# Side-chain swaps in a minibinder against a Priestia GGDEF domain

Target, a GGDEF domain-containing protein from Priestia (possibly one domain of it): MSTRQGRTFFVRQAEKMFISLMKRGGVAGIIMFDIDYFKTVNDTYGHEMGDAVLRKISEVVQKNVRPADIIGRYGGEEFIVYLPATALYEAHSLAAQLREAIQNTAVEADGVKIRVTASFGVAALDIQLGNAACTLDEFVRKADQALYTAKRNGRNRVEV

Starting design, a 63-residue minibinder: MIEPEDIGDELLEDPEDREEFREFVKEADEYAKENGLSPERRREFLDVQGRMTVADIRRRRAQ

Predicted structure:
């Protein structure tokens, strides 16, 4: 992040929670995901449909997360979720729920209905014994690497 | 019952801490709009995040 004004609410809240995790110990998860073939959606149906897809996906995610969870946008078309107090198994389960919910949701604009899928990368930390040294950027990168694997392995899937 | 927006004024005493909390509320409202939170989800979100923010402010003061 280059400036204070350039930092999003997601980044500010995730940093606060991450600092607390590093100081007190515990678990946290990150889910990163991408809408599969989103450029094709924009190219085929126009940006109005693309925006409708993004809004609908945000709604689906909001219905499935807890109030303590923070959702953000990463790199323009990627979504990120920070999950405080969440073990790997729980983060994976949520990502699987989101994948299914997105796959089963129709997006409609101007009488045209489409369906999209998304690919997910999940990471988690378990900070015990005071030995783990990790930055928030490194934690995010673990989830991003898993997302890359999901795309390489055929999309519409969750990787850890 | 304390409205989520008022948590800072009710639970913090230092004027600078209250102002920090008010800035958090502004940012959280923008987040709620950007992410399409319903009024109910916004209230739940602000309540949880606001109490975490108060706890964080209090912890920094104790150091």
């Amino acid at each position: 992040m280059s400036t204070r004004q350039g930092r999003t609410f997601f980044v500010r809240q995730a940093e606060k929670m991450f600092i607390s995790l590093m100081k007190r110990g515990g678990v946290a998860g990150i889910i990163m995901f991408d809408i599969d073939y989103f450029k094709t959606v924009n190219d085929t149906y126009g940006h109005e449909m693309g925006d409708a897809v993004l809004r609908k996906i945000s709604e689906v995610v909001q219905k499935n997360v807890r109030p303590a969870d923070i959702i953000g946008r990463y790199g323009g078309e990627e979504f990120i979720v920070y999950l405080p107090a969440t073990a790997l198994y729980e983060a994976h389960s949520l990502a699987a729920q989101l994948r299914e919910a997105i796959q089963n949701t129709a997006v409609e604009a101007d009488g045209v209905k489409i369906r999209v899928t998304a690919s997910f990368g999940v990471a988690a930390l378990d900070i015990q014994l005071g030995n783990a040294a990790c930055t928030l950027d490194e934690f995010v990168r673990k989830a991003d690497q898993a997302l890359y694997t999901a795309k390489r392995n055929g999309r519409n899937r969750v990787e850890v | 019952m304390i409205e989520p927006e008022d948590i800072g004024d009710e639970l913090l005493e230092d004027p600078e801490d209250r102002e920090e909390f008010r800035e958090f509320v502004k940012e959280a409202d923008e987040y709620a709009k950007e992410n399409g939170l319903s009024p109910e989800r916004r209230r739940e979100f602000l309540d949880v995040q606001g109490r975490m923010t108060v706890a964080d402010i209090r912890r920094r003061r104790a150091q």

The target site spanned a helix bearing F9, R12, Q13 and M17, a second helix bearing Q62, the loop from V65 to D69, and a strand bearing I70 and I71. The binder faced it with helices 2 and 3. Structures and effects on binding were all computed, not measured, and each outcome reflected how a structure prediction model judged the interface. Every swap was made on, and compared with, the working design, the best one so far.

## Round 1: E to V at position 27

Binder E27, in helix 2, rested against target F9 and formed a salt bridge with R12. Valine was predicted to weaken binding greatly, and the variant could not be placed reliably. Losing the charge pair probably mattered, and valine also suits helices poorly.

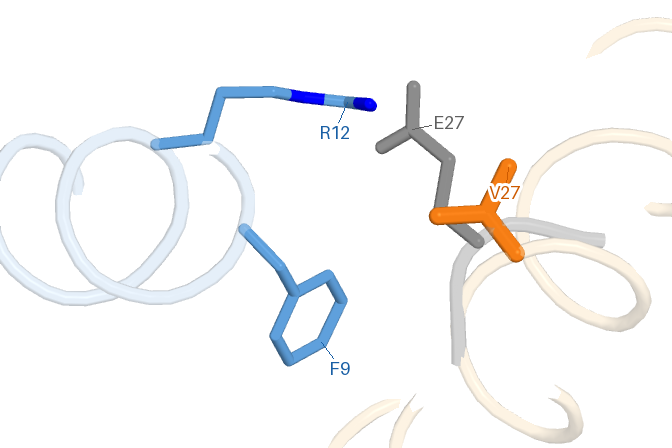
E to V at position 27 near target F9 and R12, with the old side chain gray, the new one orange and target residues blue. The close-ups each come from a single predicted structure, whose polar contacts are dashed; some don't hold up in repeat predictions, and the text doesn't count them.

## Round 2: F to N at position 45

In helix 3, binder F45 lay against target F9 and I70. The asparagine variant was a poorer predicted binder, with an uncertain position on the target. A small amide likely could not cover these hydrophobic residues.

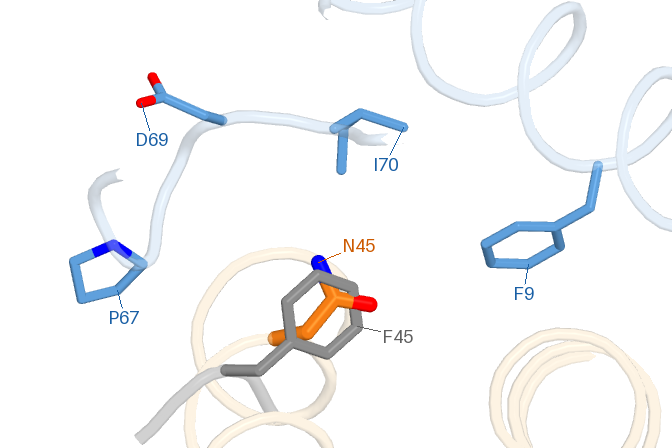
F to N at position 45, with target F9, P67, D69 and I70.

## Round 3: F to Y at position 24

Binder F24, in helix 2, contacted target F9 and Q13. Tyrosine was expected to hurt badly, and no dependable complex emerged. It added only a hydroxyl, which may have lacked room or a hydrogen-bond partner.

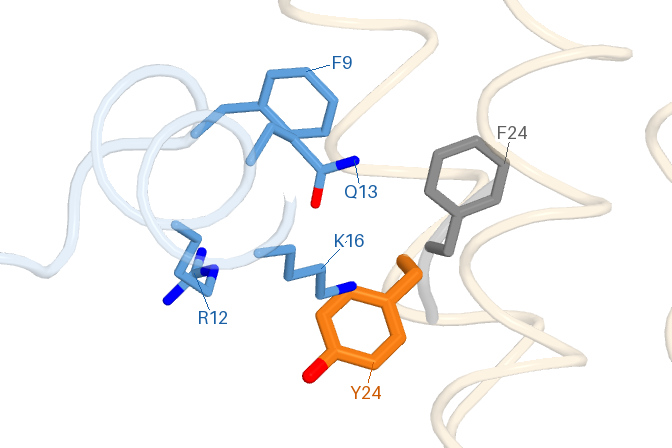
F to Y at position 24, with target F9, R12, Q13 and K16.

## Round 4: F to M at position 24

Methionine next replaced the same ring beside target F9 and Q13. Predicted binding fell sharply, and the docking was unreliable. Hydrophobicity alone seemed insufficient, perhaps because a flexible chain could not match the ring's flat face.

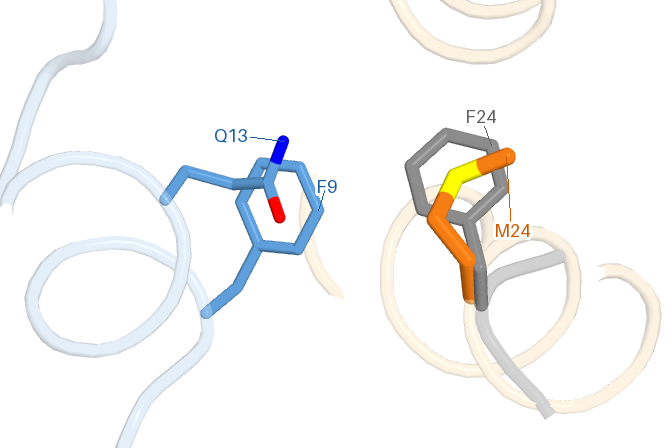
F to M at position 24, with target F9 and Q13.

## Round 5: E to L at position 44

Binder E44, in helix 3, leaned on P67 in the target loop. Leucine made a far poorer predicted binder, without a well-defined placement. The old contact did not explain this, since leucine could also sit against proline.

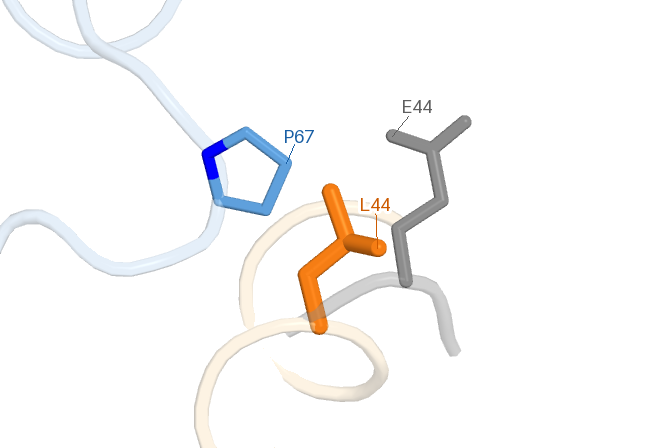
E to L at position 44, with target P67.

## Round 6: Y to L at position 31

From helix 2, binder Y31 touched target F9 and I71 and hydrogen-bonded to the I71 backbone. The swap was predicted to weaken binding severely and left the arrangement in doubt. Leucine lacked both the ring and the hydroxyl, and either loss could have been responsible.

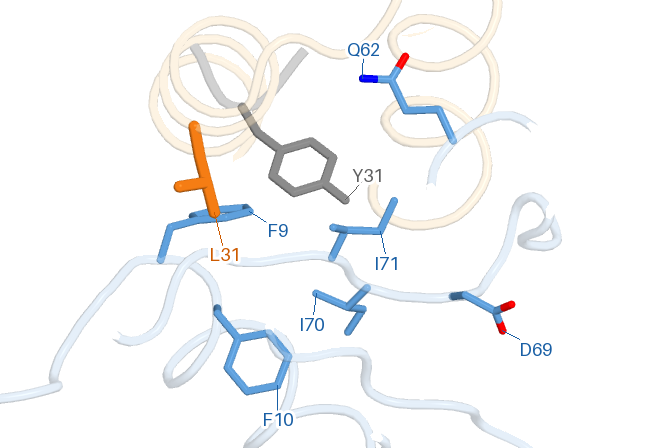
Y to L at position 31, with target F9, I70, I71 and nearby residues.

## Round 7: E to R at position 27

Arginine replaced the binder glutamate that met target F9 and paired with R12. It was expected to hurt greatly, and no trustworthy complex resulted. Like valine, it removed the salt bridge, the likeliest shared cause, and it may also have repelled R12.

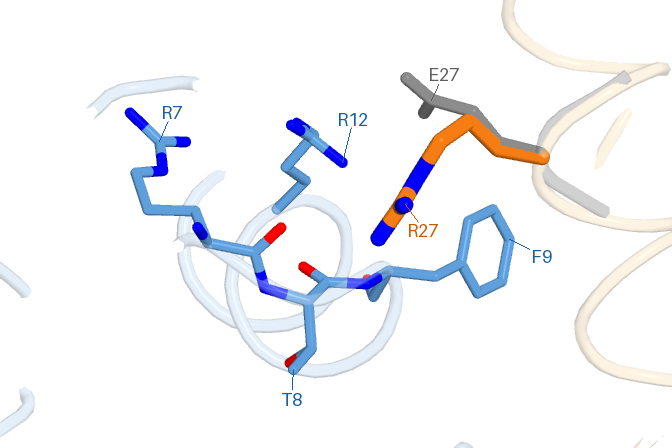
E to R at position 27, laid onto the earlier design's pose, with target R7, T8, F9 and R12.

## Round 8: F to H at position 45

Histidine took the place of the binder ring against target F9 and I70. This was a much poorer predicted binder, and its placement was unresolved. Together with asparagine, it suggested that this patch disfavored polar side chains, even aromatic ones.

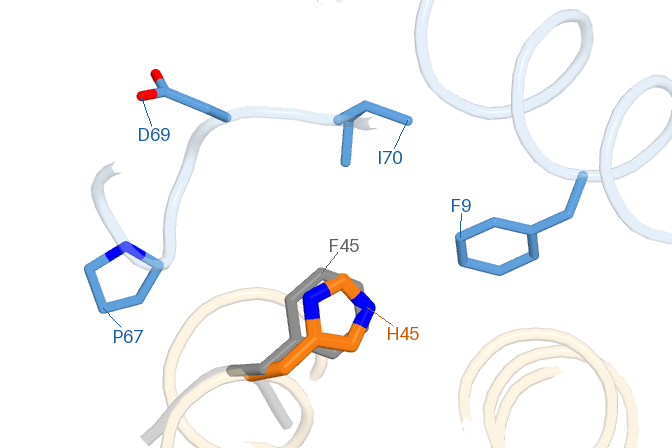
F to H at position 45, with target F9, P67, D69 and I70.

## Round 9: R to N at position 41

Binder R41 reached from helix 3 to hydrogen-bond with the backbone of target Q62 and V65. Asparagine was predicted to weaken binding. It only grazed Q62, and binder Q49 also lost its hydrogen bond to the target P67 backbone. The shorter side chain probably could not span the gap.

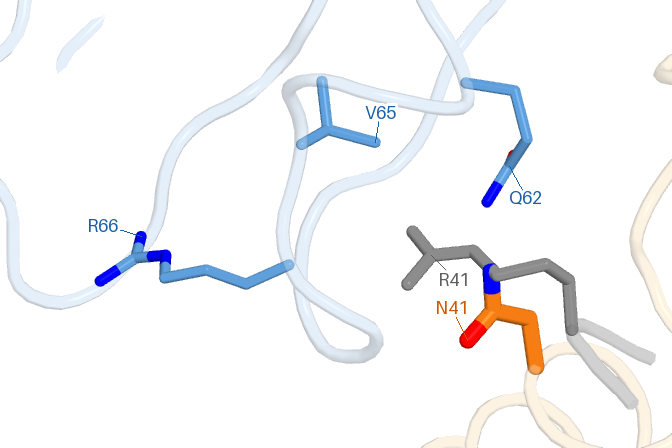
R to N at position 41, with target Q62, V65 and R66.

## Round 10: F to H at position 24

Histidine was substituted for binder F24, the neighbor of target F9 and Q13. The swap was expected to do considerable harm, and the model found no convincing fit. With tyrosine and methionine, this pointed to a need for a ring that was also fully nonpolar.

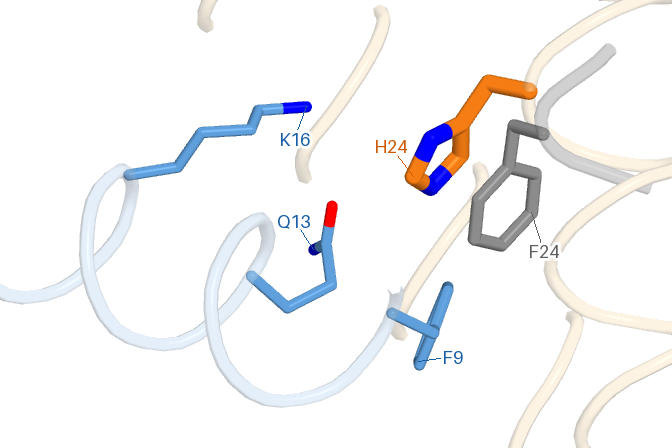
F to H at position 24, with target F9, Q13 and K16.

## Round 11: N to Y at position 35

Binder N35, in helix 2, made only glancing contact with target S58, Q62 and I71. Tyrosine was predicted to strengthen binding greatly, and the variant became the working design. Y35 settled against those same residues, its larger ring apparently filling space between the target's helix and strand that asparagine had left open.

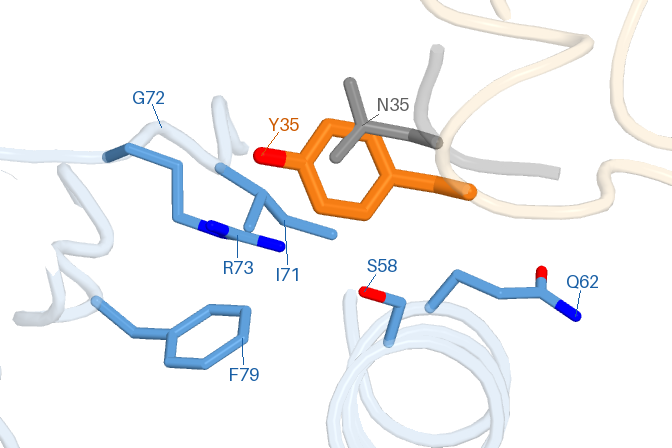
N to Y at position 35, with target S58, Q62, I71 and nearby residues.

## Round 12: V to F at position 48

In helix 3, binder V48 sat against target P67 and A68. Phenylalanine gave a poorer predicted binder. It kept contact with A68 but not P67, and may have been too bulky to lie close to the loop.

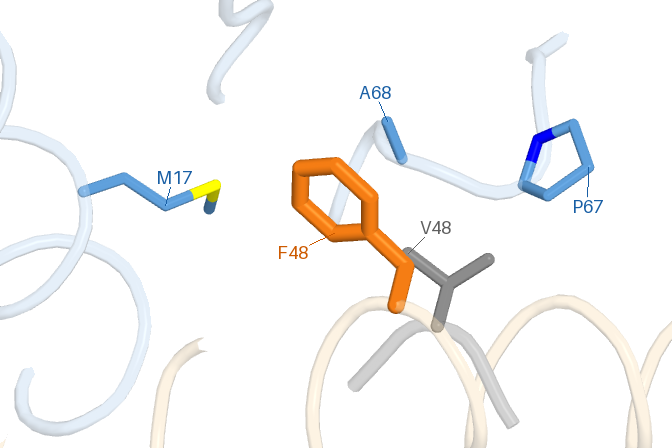
V to F at position 48, with target M17, P67 and A68.

## Round 13: Q to D at position 49

Binder Q49, in helix 3, hydrogen-bonded to target Q13 and the backbone of P67 and A68, and touched I70. Aspartate was expected to hurt severely, and the complex became uncertain. Shorter and negatively charged, it probably could not donate hydrogen bonds to the loop's carbonyls.

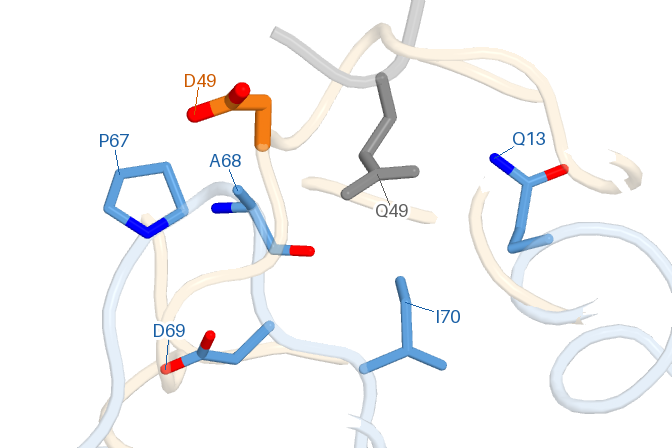
Q to D at position 49, laid onto the earlier design's pose, with target Q13 and P67 through I70.

## Round 14: V to G at position 48

Glycine removed the binder side chain facing target P67 and A68. Predicted binding weakened drastically, with no reliable docking. Glycine likely left a gap and may have loosened helix 3. Alongside phenylalanine, it suggested a preference for a compact hydrophobic group.

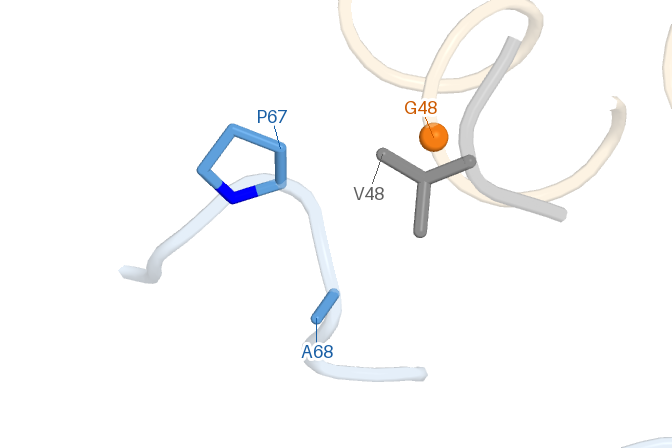
V to G at position 48, with target P67 and A68.

## Round 15: R to W at position 59

Late in helix 3, binder R59 lay near the like charge of target K23. Tryptophan left predicted binding about the same and was not kept. It removed that charge and rested against K23, but this peripheral spot seemed to contribute little.

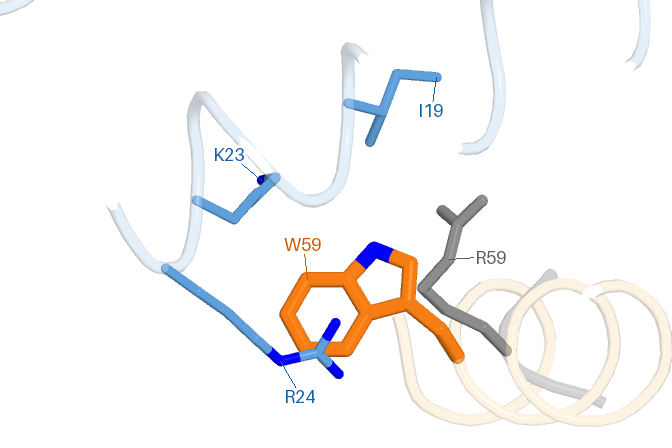
R to W at position 59, with target I19, K23 and R24.

## Round 16: Q to F at position 49

Phenylalanine replaced the binder glutamine that bonded to target Q13 and the loop backbone. The result was a far poorer predicted binder that could not be positioned with confidence. Like aspartate, its side chain offered no hydrogen-bond donor, a plausible common cause.

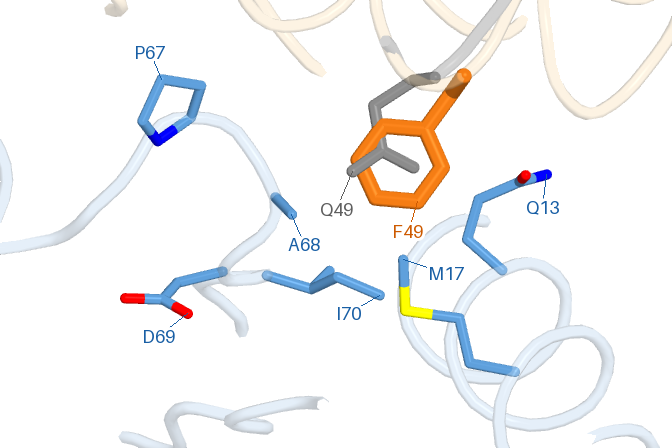
Q to F at position 49, with target Q13, M17 and P67 through I70.

## Round 17: Q to H at position 49

Histidine then took over from binder Q49, between target Q13, P67, A68 and I70. It was expected to help, and joined Y35 in the working design. H49 kept the hydrogen bonds to Q13 and the P67 and A68 backbone, and lay against A68 instead of I70, while binder V48 lost contact with P67. The stiffer ring may have held those bonds more steadily, though the contacts alone did not explain the gain.

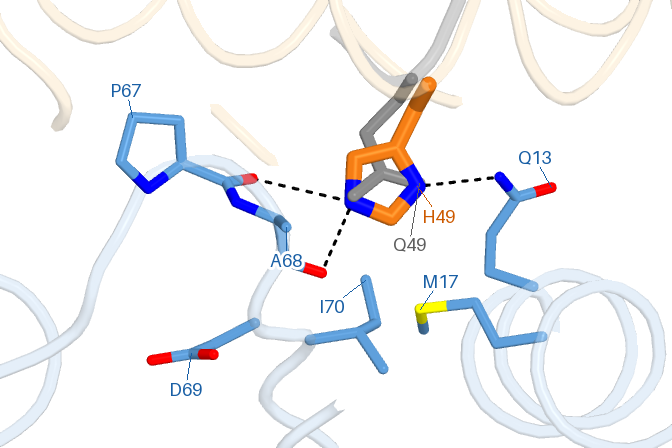
Q to H at position 49, with target Q13, M17 and P67 through I70.

## Round 18: H to L at position 49

Binder H49 touched target A68 and bonded to Q13 and the loop backbone. Leucine was predicted to weaken binding greatly, leaving no credible placement. The pattern here favored side chains able to donate hydrogen bonds, as glutamine and histidine could.

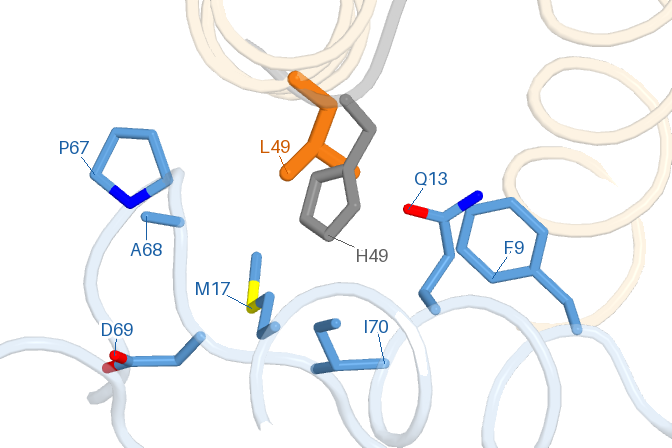
H to L at position 49, with target Q13, P67, A68 and nearby residues.

## Round 19: D to N at position 6

Binder D6, in helix 1, had no lasting contact with the target. Asparagine was expected to make essentially no difference and was not retained. N6 also stayed off the interface, which probably explained the indifference.

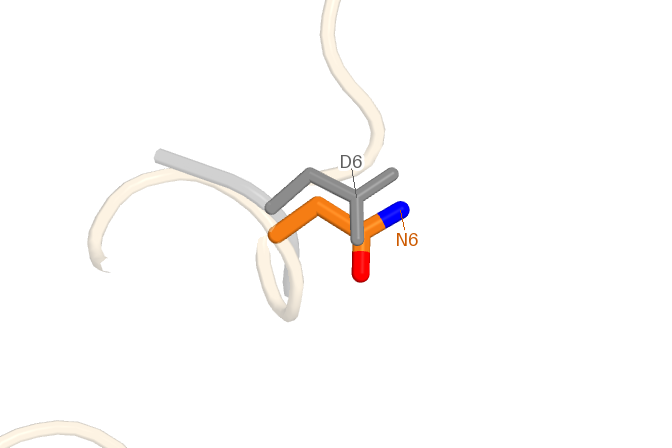
D to N at position 6, with no target residue close enough to be drawn.

## The final design

The best design carried N to Y at position 35 and Q to H at position 49: MIEPEDIGDELLEDPEDREEFREFVKEADEYAKEYGLSPERRREFLDVHGRMTVADIRRRRAQ

It was a far better predicted binder than the start, with a confidently modelled interface. Its contacts also included binder E34 with target M1, and binder M52, T53 and D56 with target K16, though no swap tested those positions.

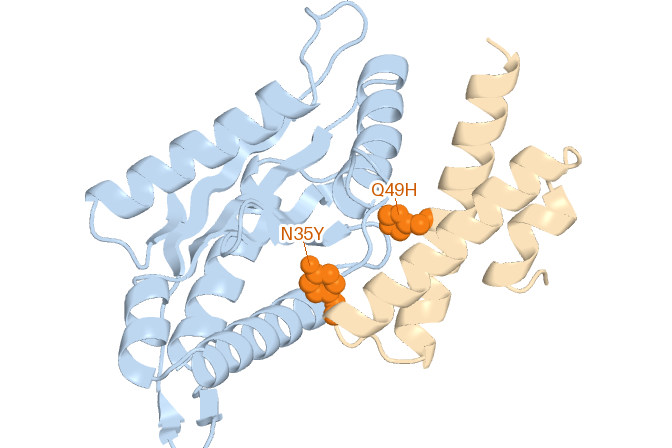
The final complex, target pale blue and binder pale orange, with the side chains that differ from the start as orange spheres.

## What this target wants

The predictions favored an aromatic cluster around target F9, I70 and I71: phenylalanine at binder positions 24 and 45, and tyrosine at 31, whose hydroxyl could reach the I71 backbone. Another tyrosine at 35, against target S58, Q62 and I71, gave the largest predicted gain.

Polar partners were favored alongside this cluster: glutamate at binder position 27 for target R12, a long arginine at 41 for the Q62 and V65 backbone, and histidine, ahead of glutamine, at 49 for Q13 and the P67 and A68 backbone. Facing that loop, compact valine was preferred at 48 and glutamate over leucine at 44.

The predictions argued against polar groups at binder positions 24 and 45, losing the ring at 24 or 31, removing the acid at 27, shortening 41, glycine or a bulky ring at 48, and acidic or purely hydrophobic side chains at 49. Positions 6 and 59 tolerated the single swap tried at each.